# A nanobody against a toothed whale SH3 domain-binding glutamic acid-rich-like protein

A phenylalanine on a loop near the N terminus was the most distinctive residue of this site, on the SH3 domain-binding glutamic acid-rich-like protein of toothed whales (Odontoceti). The binder was a 117-residue nanobody. All structures and binding outcomes here came from computation, with no experimental measurement behind them.

Target sequence: MVIRVFIASSSGFVAIKKKQQDVVRFLEANKIEFEEVDITMSEEQRQWMYKNIPLEKKPAQGNPLPPQIFNGNRYCGDYDSFFESKESNTVFSFLGLKSQLASKAEP

Starting nanobody: QVQLVESGGGLVQSGDSLRLSCTASGRTLIGNPVGWYRQAPGKRRELVADIYSDGSTNYADSVKGRFTISRDNTKDTVYLQMNSLKPEDTAVYYCNALFLVDFKEYWGKGTQVTVSS

Structure prediction before any mutation:
């Protein structure tokens, strides 16, 4: 299973860019395998992201903001829940990774 | 099809207040990031303030404490309240929105704000 970070690379809104960078930089620094999915380059991927976020996790109005984090097809969370998982030292549980060895050994 | 329309600009004296409004045709601003930018003659366009769907806001240092960005979802309108205006606030003010349905950004044509001393 591959961690997928949905991002918007062409956003002119700085707060969105900073949150996306914080997620990506953290994953890189901790050697967690992931791929970026740029929703500004693919309507299909954007629609998939919107469809696959659980209804109870969506905002009451509008659409969820990037970044959005998945493990394969399973929703992990948004920036706020990622940030909380860093603060509580539960990032691997948040990402659906049972252990460091298990995530790196998977084909 | 999508157009952003600014209003509320004008000529005022130093210390006065103005409120700018931004509306959209063809789409709703509700749930979408909206920002106010300004461009003075000979200067680069700069962010003044923006507001996100969760209500969070950011301000340029030069306007903190004087300007307030807000959103009224019942009127589908984003406002920029500009208090204690200074001559250096003179610029064309632009509304900008990012529509999350397709991640396209749109700009209004701008409204002139002129602050005389």
């Amino acid at each position: 299973m591959v961690i997928r970070v949905f991002i918007a690379s062409s956003s002119g809104f700085v707060a969105i860019k900073k949150k996306q960078q914080d997620v990506v930089r953290f994953l890189e620094a901790n050697k967690i395998e992931f791929e970026e999915v740029d929703i500004t380059m693919s309507e299909e991927q954007r629609q998939w992201m919107y469809k696959n976020i659980p209804l109870e996790k969506k905002p009451a109005q509008g659409n969820p903001l990037p970044p959005q984090i998945f493990n394969g097809n399973r929703y992990c969370g948004d920036y706020d829940s990622f940030f909380e998982s860093k603060e509580s030292n539960t990032v691997f549980s948040f990402l659906g990774l049972k252990s460091q060895l298990a995530s790196k050994a998977e084909p | 099809q999508v157009q952003l329309v600014e209003s509320g600009g004008g000529l005022v004296q130093s210390g006065d207040s103005l409120r700018l409004s931004c509306t959209a045709s063809g789409r709703t601003l509700i749930g979408n990031p909206v920002g106010w930018y300004r461009q003075a003659p000979g200067k680069r366009r700069e962010l003044v303030a923006d507001i996100y769907s969760d209500g969070s806001t950011n301000y340029a240092d030069s306007v903190k404490g004087r300007f307030t960005i807000s959103r009224d979802n019942t009127k589908d309108t984003v406002y920029l309240q500009m208090n204690s205006l200074k001559p250096e606030d003179t610029a064309v003010y632009y509304c900008n929105a990012l529509f999350l349905v397709d991640f396209k950004e749109y700009w209004g044509k701008g409204t002139q704000v002129t602050v005389s001393s």

Residues were numbered sequentially along each chain, without an antibody scheme. That phenylalanine, target F13, was surrounded by binder P33 (CDR1), D50 and Y52 (CDR2), and N96 and L98 (CDR3). CDR3 also reached target R46 and Y50 on a helix, along with neighboring loops. Each mutant was made from the incumbent, the best design up to that point, and compared with it.

## Around target F13

The predicted affinity for P to G at position 33 showed a large decline from the incumbent. This CDR1 proline had rested against target F13 and L65, and the glycine mutant could not be placed reliably on the target. Glycine removed both a nonpolar ring and a backbone restraint, and either loss could have mattered.

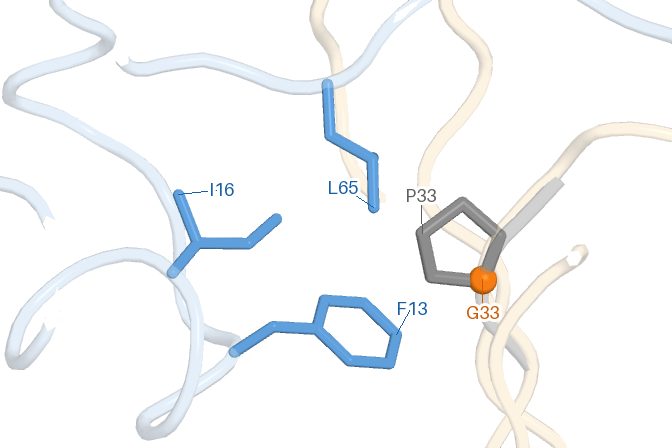
P to G at position 33, overlaid on the earlier pose, with the old side chain gray, the new one orange, and target F13, I16 and L65 blue. Throughout, dashed lines are the polar contacts of just the one model drawn; the text follows the consensus of the predictions, so the two can differ.

Basically, L to I at position 98 pushed predicted binding far downward. The CDR3 leucine had touched target F13, while isoleucine gave no trustworthy pose. The two are isomers, so the likely difficulty was shape: isoleucine branches closer to the backbone.

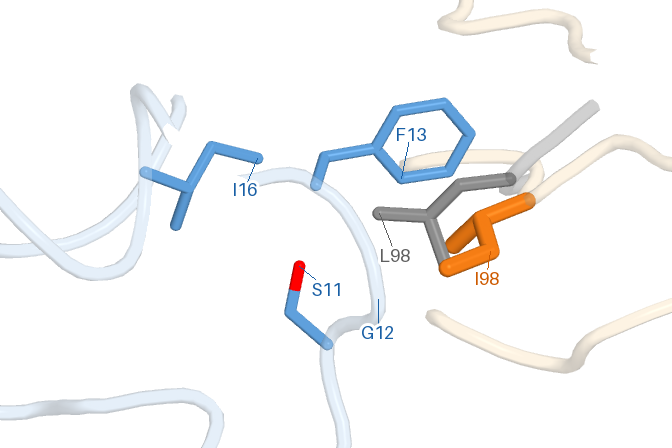
L to I at position 98, with target S11, G12, F13 and I16.

The mutant with N to F at position 96 was expected to bind more avidly than the incumbent. Asparagine had met only target F13; phenylalanine covered G12 as well, and binder E105 gained contact and a hydrogen bond with target S11. A nonpolar side chain plausibly suited this spot beside an aromatic ring better than an amide did. The mutant became the incumbent.

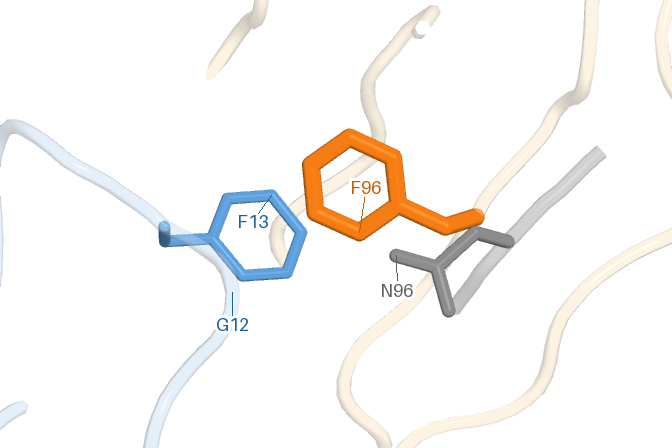
N to F at position 96, with target G12 and F13.

## The CDR1 edge, CDR2 and the CDR3 tip

G to K at position 31, when placed in the incumbent, shifted modelled binding very unfavorably. The CDR1 glycine had only grazed target Q61 and G62. Lysine lay against Q61, while binder F103 lost touch with target T40. These small changes hardly explained so large a drop; the loop may have needed glycine's backbone freedom.

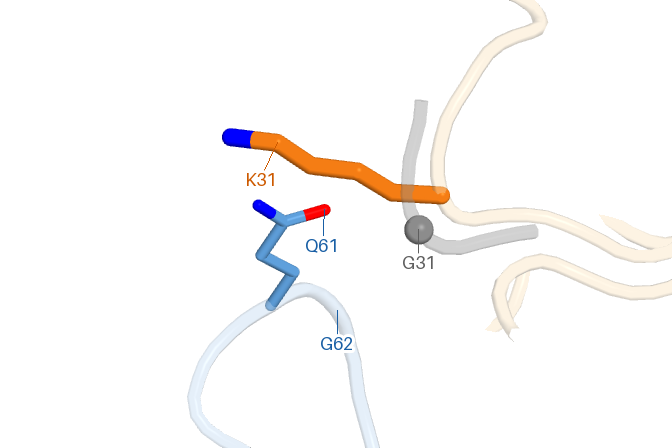
G to K at position 31, with target Q61 and G62.

Bearing D to F at position 50, the binder was predicted to bind much less strongly. The CDR2 aspartate had sat against target F13, and no dependable complex emerged with phenylalanine. A second ring might seem a natural partner for F13, but there was probably too little room for one here.

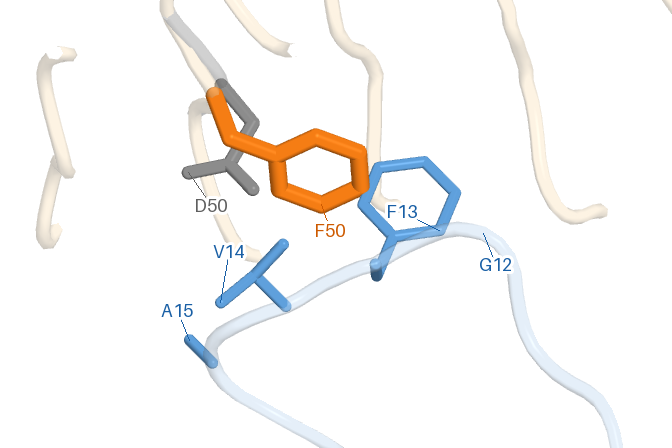
D to F at position 50, overlaid on the earlier pose, with target G12, F13, V14 and A15.

In silico, F to S at position 103 lowered affinity sharply relative to the incumbent. The CDR3 phenylalanine had filled a patch formed by target A8, I39, T40, R46 and P66. Serine left the pose uncertain, presumably because a small polar group could not cover that largely nonpolar surface.

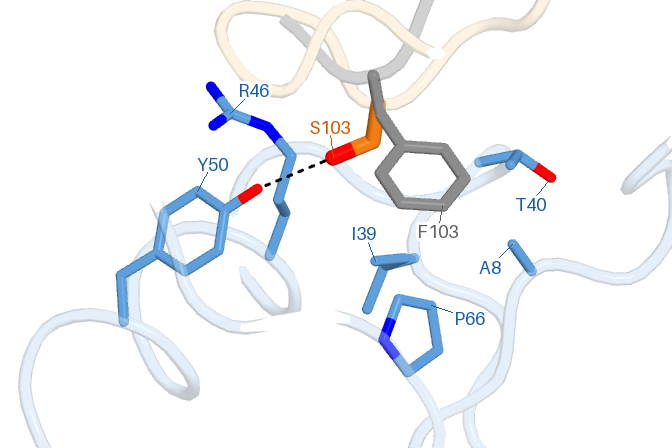
F to S at position 103, with target A8, I39, T40, R46 and P66.

For D to E at position 50 together with Y to V at position 52, predicted affinity showed no real departure from the incumbent. The longer glutamate kept target F13, reached V14 and hydrogen-bonded to the backbone of V14 and A15. Valine kept target A15 and L65 but gave up the tyrosine's contacts with F13 and I16. Elsewhere, binder D54 formed a salt bridge with target K19, and binder F103 left T40. Gains and losses may have cancelled, and neither substitution was kept.

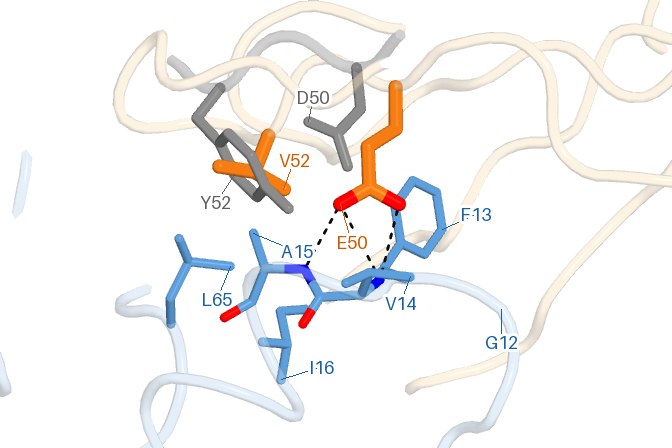
D to E at position 50 and Y to V at position 52, with target F13, V14, A15, I16 and L65.

## The target stretch from G12 to A15

F to I at position 96 pushed computed binding upward. Isoleucine met target G12 and F13 just as phenylalanine had, and binder E105 now touched F13 too. Both nonpolar residues had outdone asparagine, so aromaticity appeared unnecessary, and the more compact side chain may have fitted more easily. I96 was carried forward.

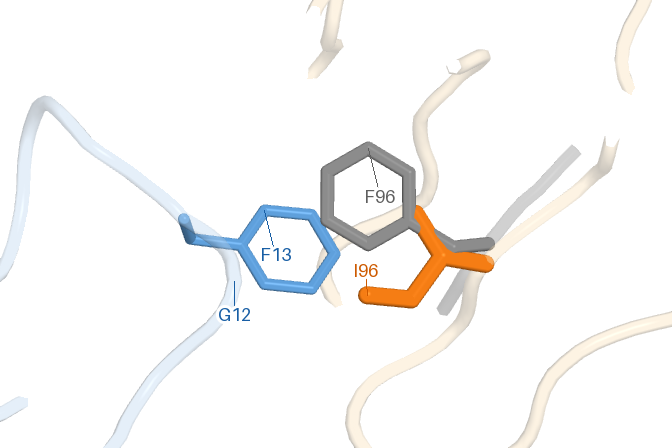
F to I at position 96, with target G12 and F13.

The mutant with N to L at position 58 was expected to bind less avidly than the incumbent. The CDR2 asparagine had brushed target A15, whereas leucine settled against V14, and binder Y52 gained hydrogen bonds to the backbone of both. However, binder L47 lost target V14, Y52 lost L65, and I96 lost G12. Leucine seemed to have won its contact at the expense of the surrounding fit.

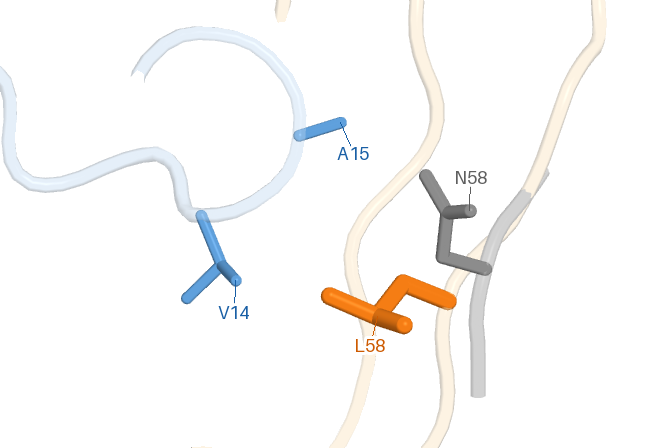
N to L at position 58, with target V14 and A15.

## CDR3 and its CDR1 neighbors

V to I at position 34 and F to M at position 103, placed together in the incumbent, shifted predicted binding favorably. Position 34 in CDR1 only skimmed target F13, before and after. Methionine retained target I39, T40, R46 and P66 but not A8, and binder E105 lost its contact with F13. The contacts did not explain the gain. A flexible methionine may have suited the patch, or isoleucine may have steadied the binder, but neither was tested alone. Both were carried forward.

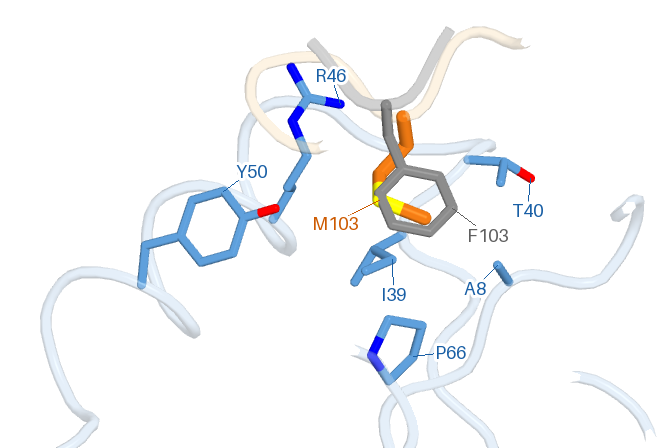
F to M at position 103, with target A8, I39, T40, R46 and P66.

Bearing L to I at position 98, now in this newer background, the binder was predicted to bind far less strongly. Leucine had still been touching target F13, and isoleucine again yielded no credible pose. The repeat suggested a shape requirement at position 98 itself.

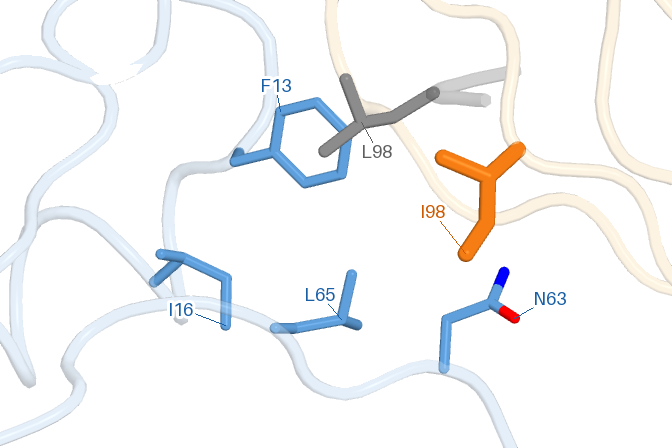
L to I at position 98, with target F13, I16, N63 and L65.

In silico, the affinity of the mutant with L to P at position 100 fell far below the incumbent's. Proline preserved leucine's contacts with target N63 and L65 and its backbone hydrogen bond to target Y50. Binder M103 lost T40, while E105 regained F13. So similar an interface left the drop largely unexplained, although proline could have strained CDR3.

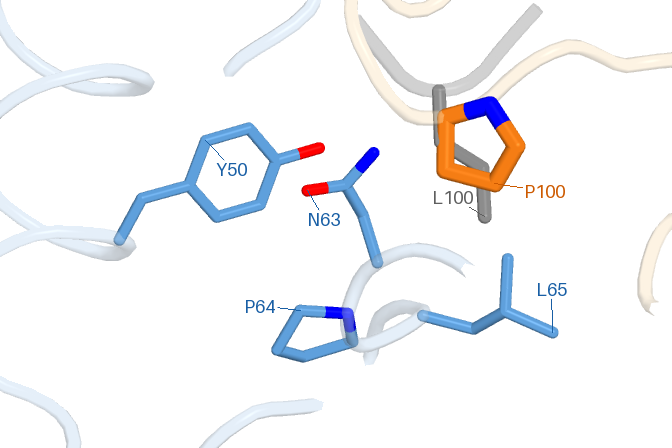
L to P at position 100, with target Y50, N63, P64 and L65.

Predicted affinity for V to I at position 101 was essentially that of the incumbent. Both CDR3 residues hydrogen-bonded to target R46 through their backbone, which probably made an extra side-chain carbon irrelevant. Valine stayed.

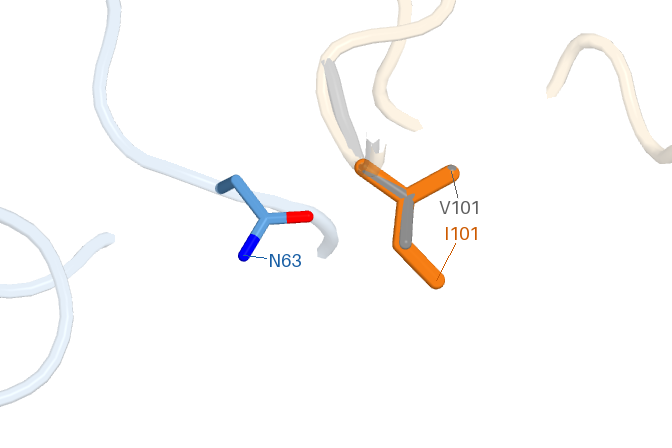
V to I at position 101, with target N63.

Basically, P to K at position 33 combined with L to Y at position 98 drove modelled binding steeply down. Proline had contacted target F13 and L65, and leucine F13; the double mutant had no well-defined pose. A charged chain and a bulky ring may each have disturbed the enclosure around F13, but their effects could not be separated.

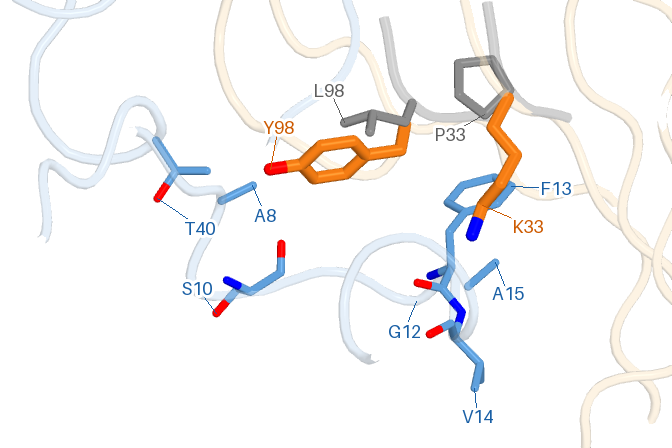
P to K at position 33 and L to Y at position 98, overlaid on the earlier pose, with target G12, F13, V14 and A15.

The mutant with M to I at position 103 was expected to bind about as well as the incumbent. Isoleucine held target I39, T40 and R46 but missed P66. Binder I30 moved closer to target Q61, and I96 lost G12. Given the result with serine, the patch seemed to require nonpolar bulk more than one exact shape. Methionine was retained.

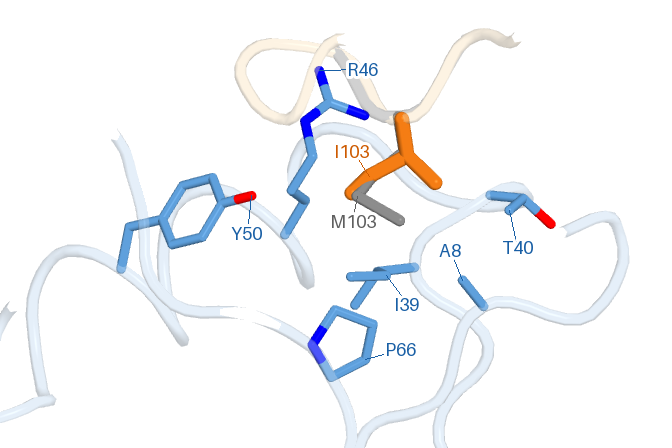
M to I at position 103, with target I39, T40, R46 and P66.

## CDR1 and the adjoining surface

G to K at position 35 and N to W at position 58, introduced together, shifted predicted binding strongly for the worse. The CDR1 glycine had been at the fringe of target F13, and the asparagine at the fringe of A15. With both enlarged, no convincing complex was found. Crowding was a plausible cause, though the pair alone could not show at which position.

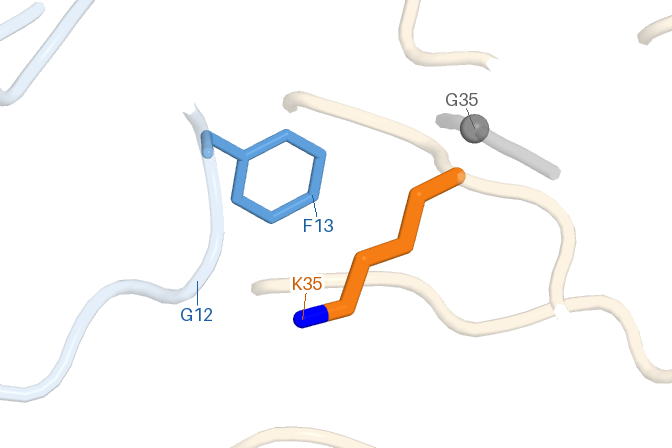
G to K at position 35, with target G12 and F13.

Bearing I to L at position 30, the binder was predicted to bind with roughly unchanged strength. Isoleucine had made only glancing contact with target Q61, and leucine lay more fully against it. Nonpolar contact with this polar residue apparently added little, and I30 stayed.

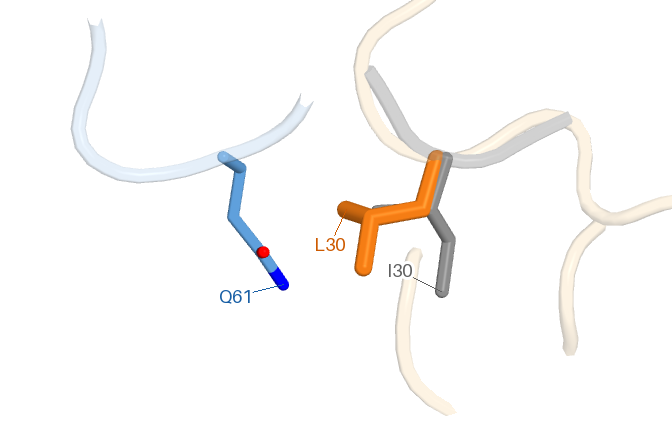
I to L at position 30, with target Q61.

In silico, G to K at position 35 on its own reduced affinity greatly relative to the incumbent. Where glycine had scarcely reached target F13, lysine pressed against it and hydrogen-bonded to the G12 backbone. But the pose moved: framework Y37 lost its hydrogen bond and contact with target G12, and framework L47 lost V14. Lysine seemed to have pushed the binder out of place, and it was enough for a large loss without W58.

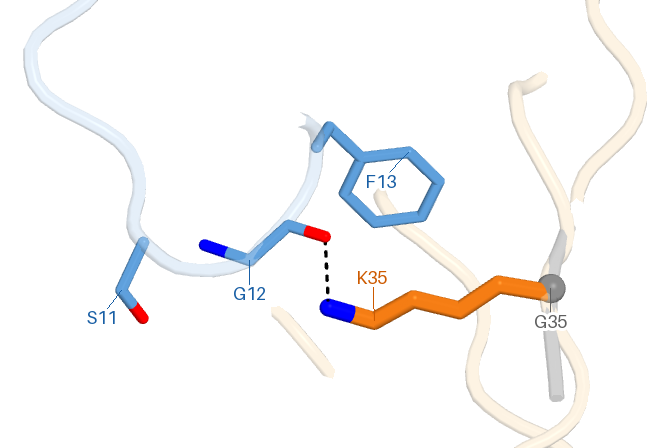
G to K at position 35, with target S11, G12 and F13.

## What the target wanted

The best design carried V to I at position 34, N to I at position 96 and F to M at position 103. Its predicted binding was far better than that of the starting nanobody, and its interface was modelled with confidence.

Final nanobody: QVQLVESGGGLVQSGDSLRLSCTASGRTLIGNPIGWYRQAPGKRRELVADIYSDGSTNYADSVKGRFTISRDNTKDTVYLQMNSLKPEDTAVYYCIALFLVDMKEYWGKGTQVTVSS

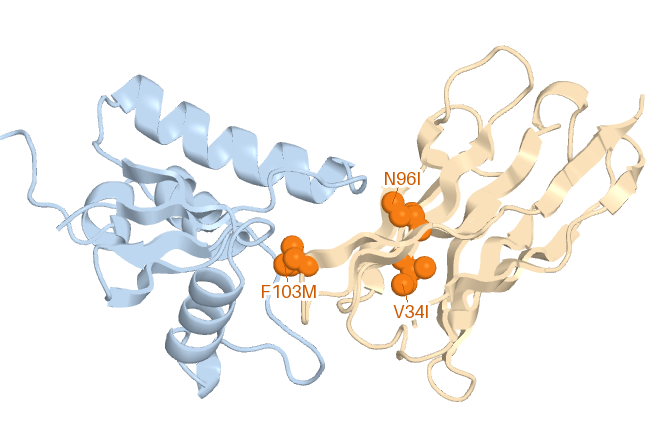
The whole final complex, with the target pale blue, the binder pale orange and the side chains that differ from the start as orange spheres.

The predictions favored a close-fitting enclosure of target F13 by binder P33, D50, Y52, I96 and L98. They preferred proline at 33, leucine over its isomer at 98, and a nonpolar residue at 96, where isoleucine did best. Position 50 suited an acidic side chain, with glutamate tolerated alongside V52. Binder Y37 and E105 hydrogen-bonded to the target G12 backbone, E105 also to S11, and L47 covered V14.

At the other end of the site, the predictions favored a sizeable nonpolar residue at 103, such as methionine or isoleucine, against target I39, T40 and R46. Binder L100 lay against target N63 and L65, and the backbone at 100 and 101 hydrogen-bonded to target Y50 and R46. Positions 30 and 101 tolerated conservative nonpolar substitutions.

They disfavored lysine in place of the glycines at 31 and 35, glycine at 33, phenylalanine at 50, leucine at 58, proline at 100 and serine at 103. Added contacts did not help predicted binding when they displaced the fit around target G12, F13 and V14.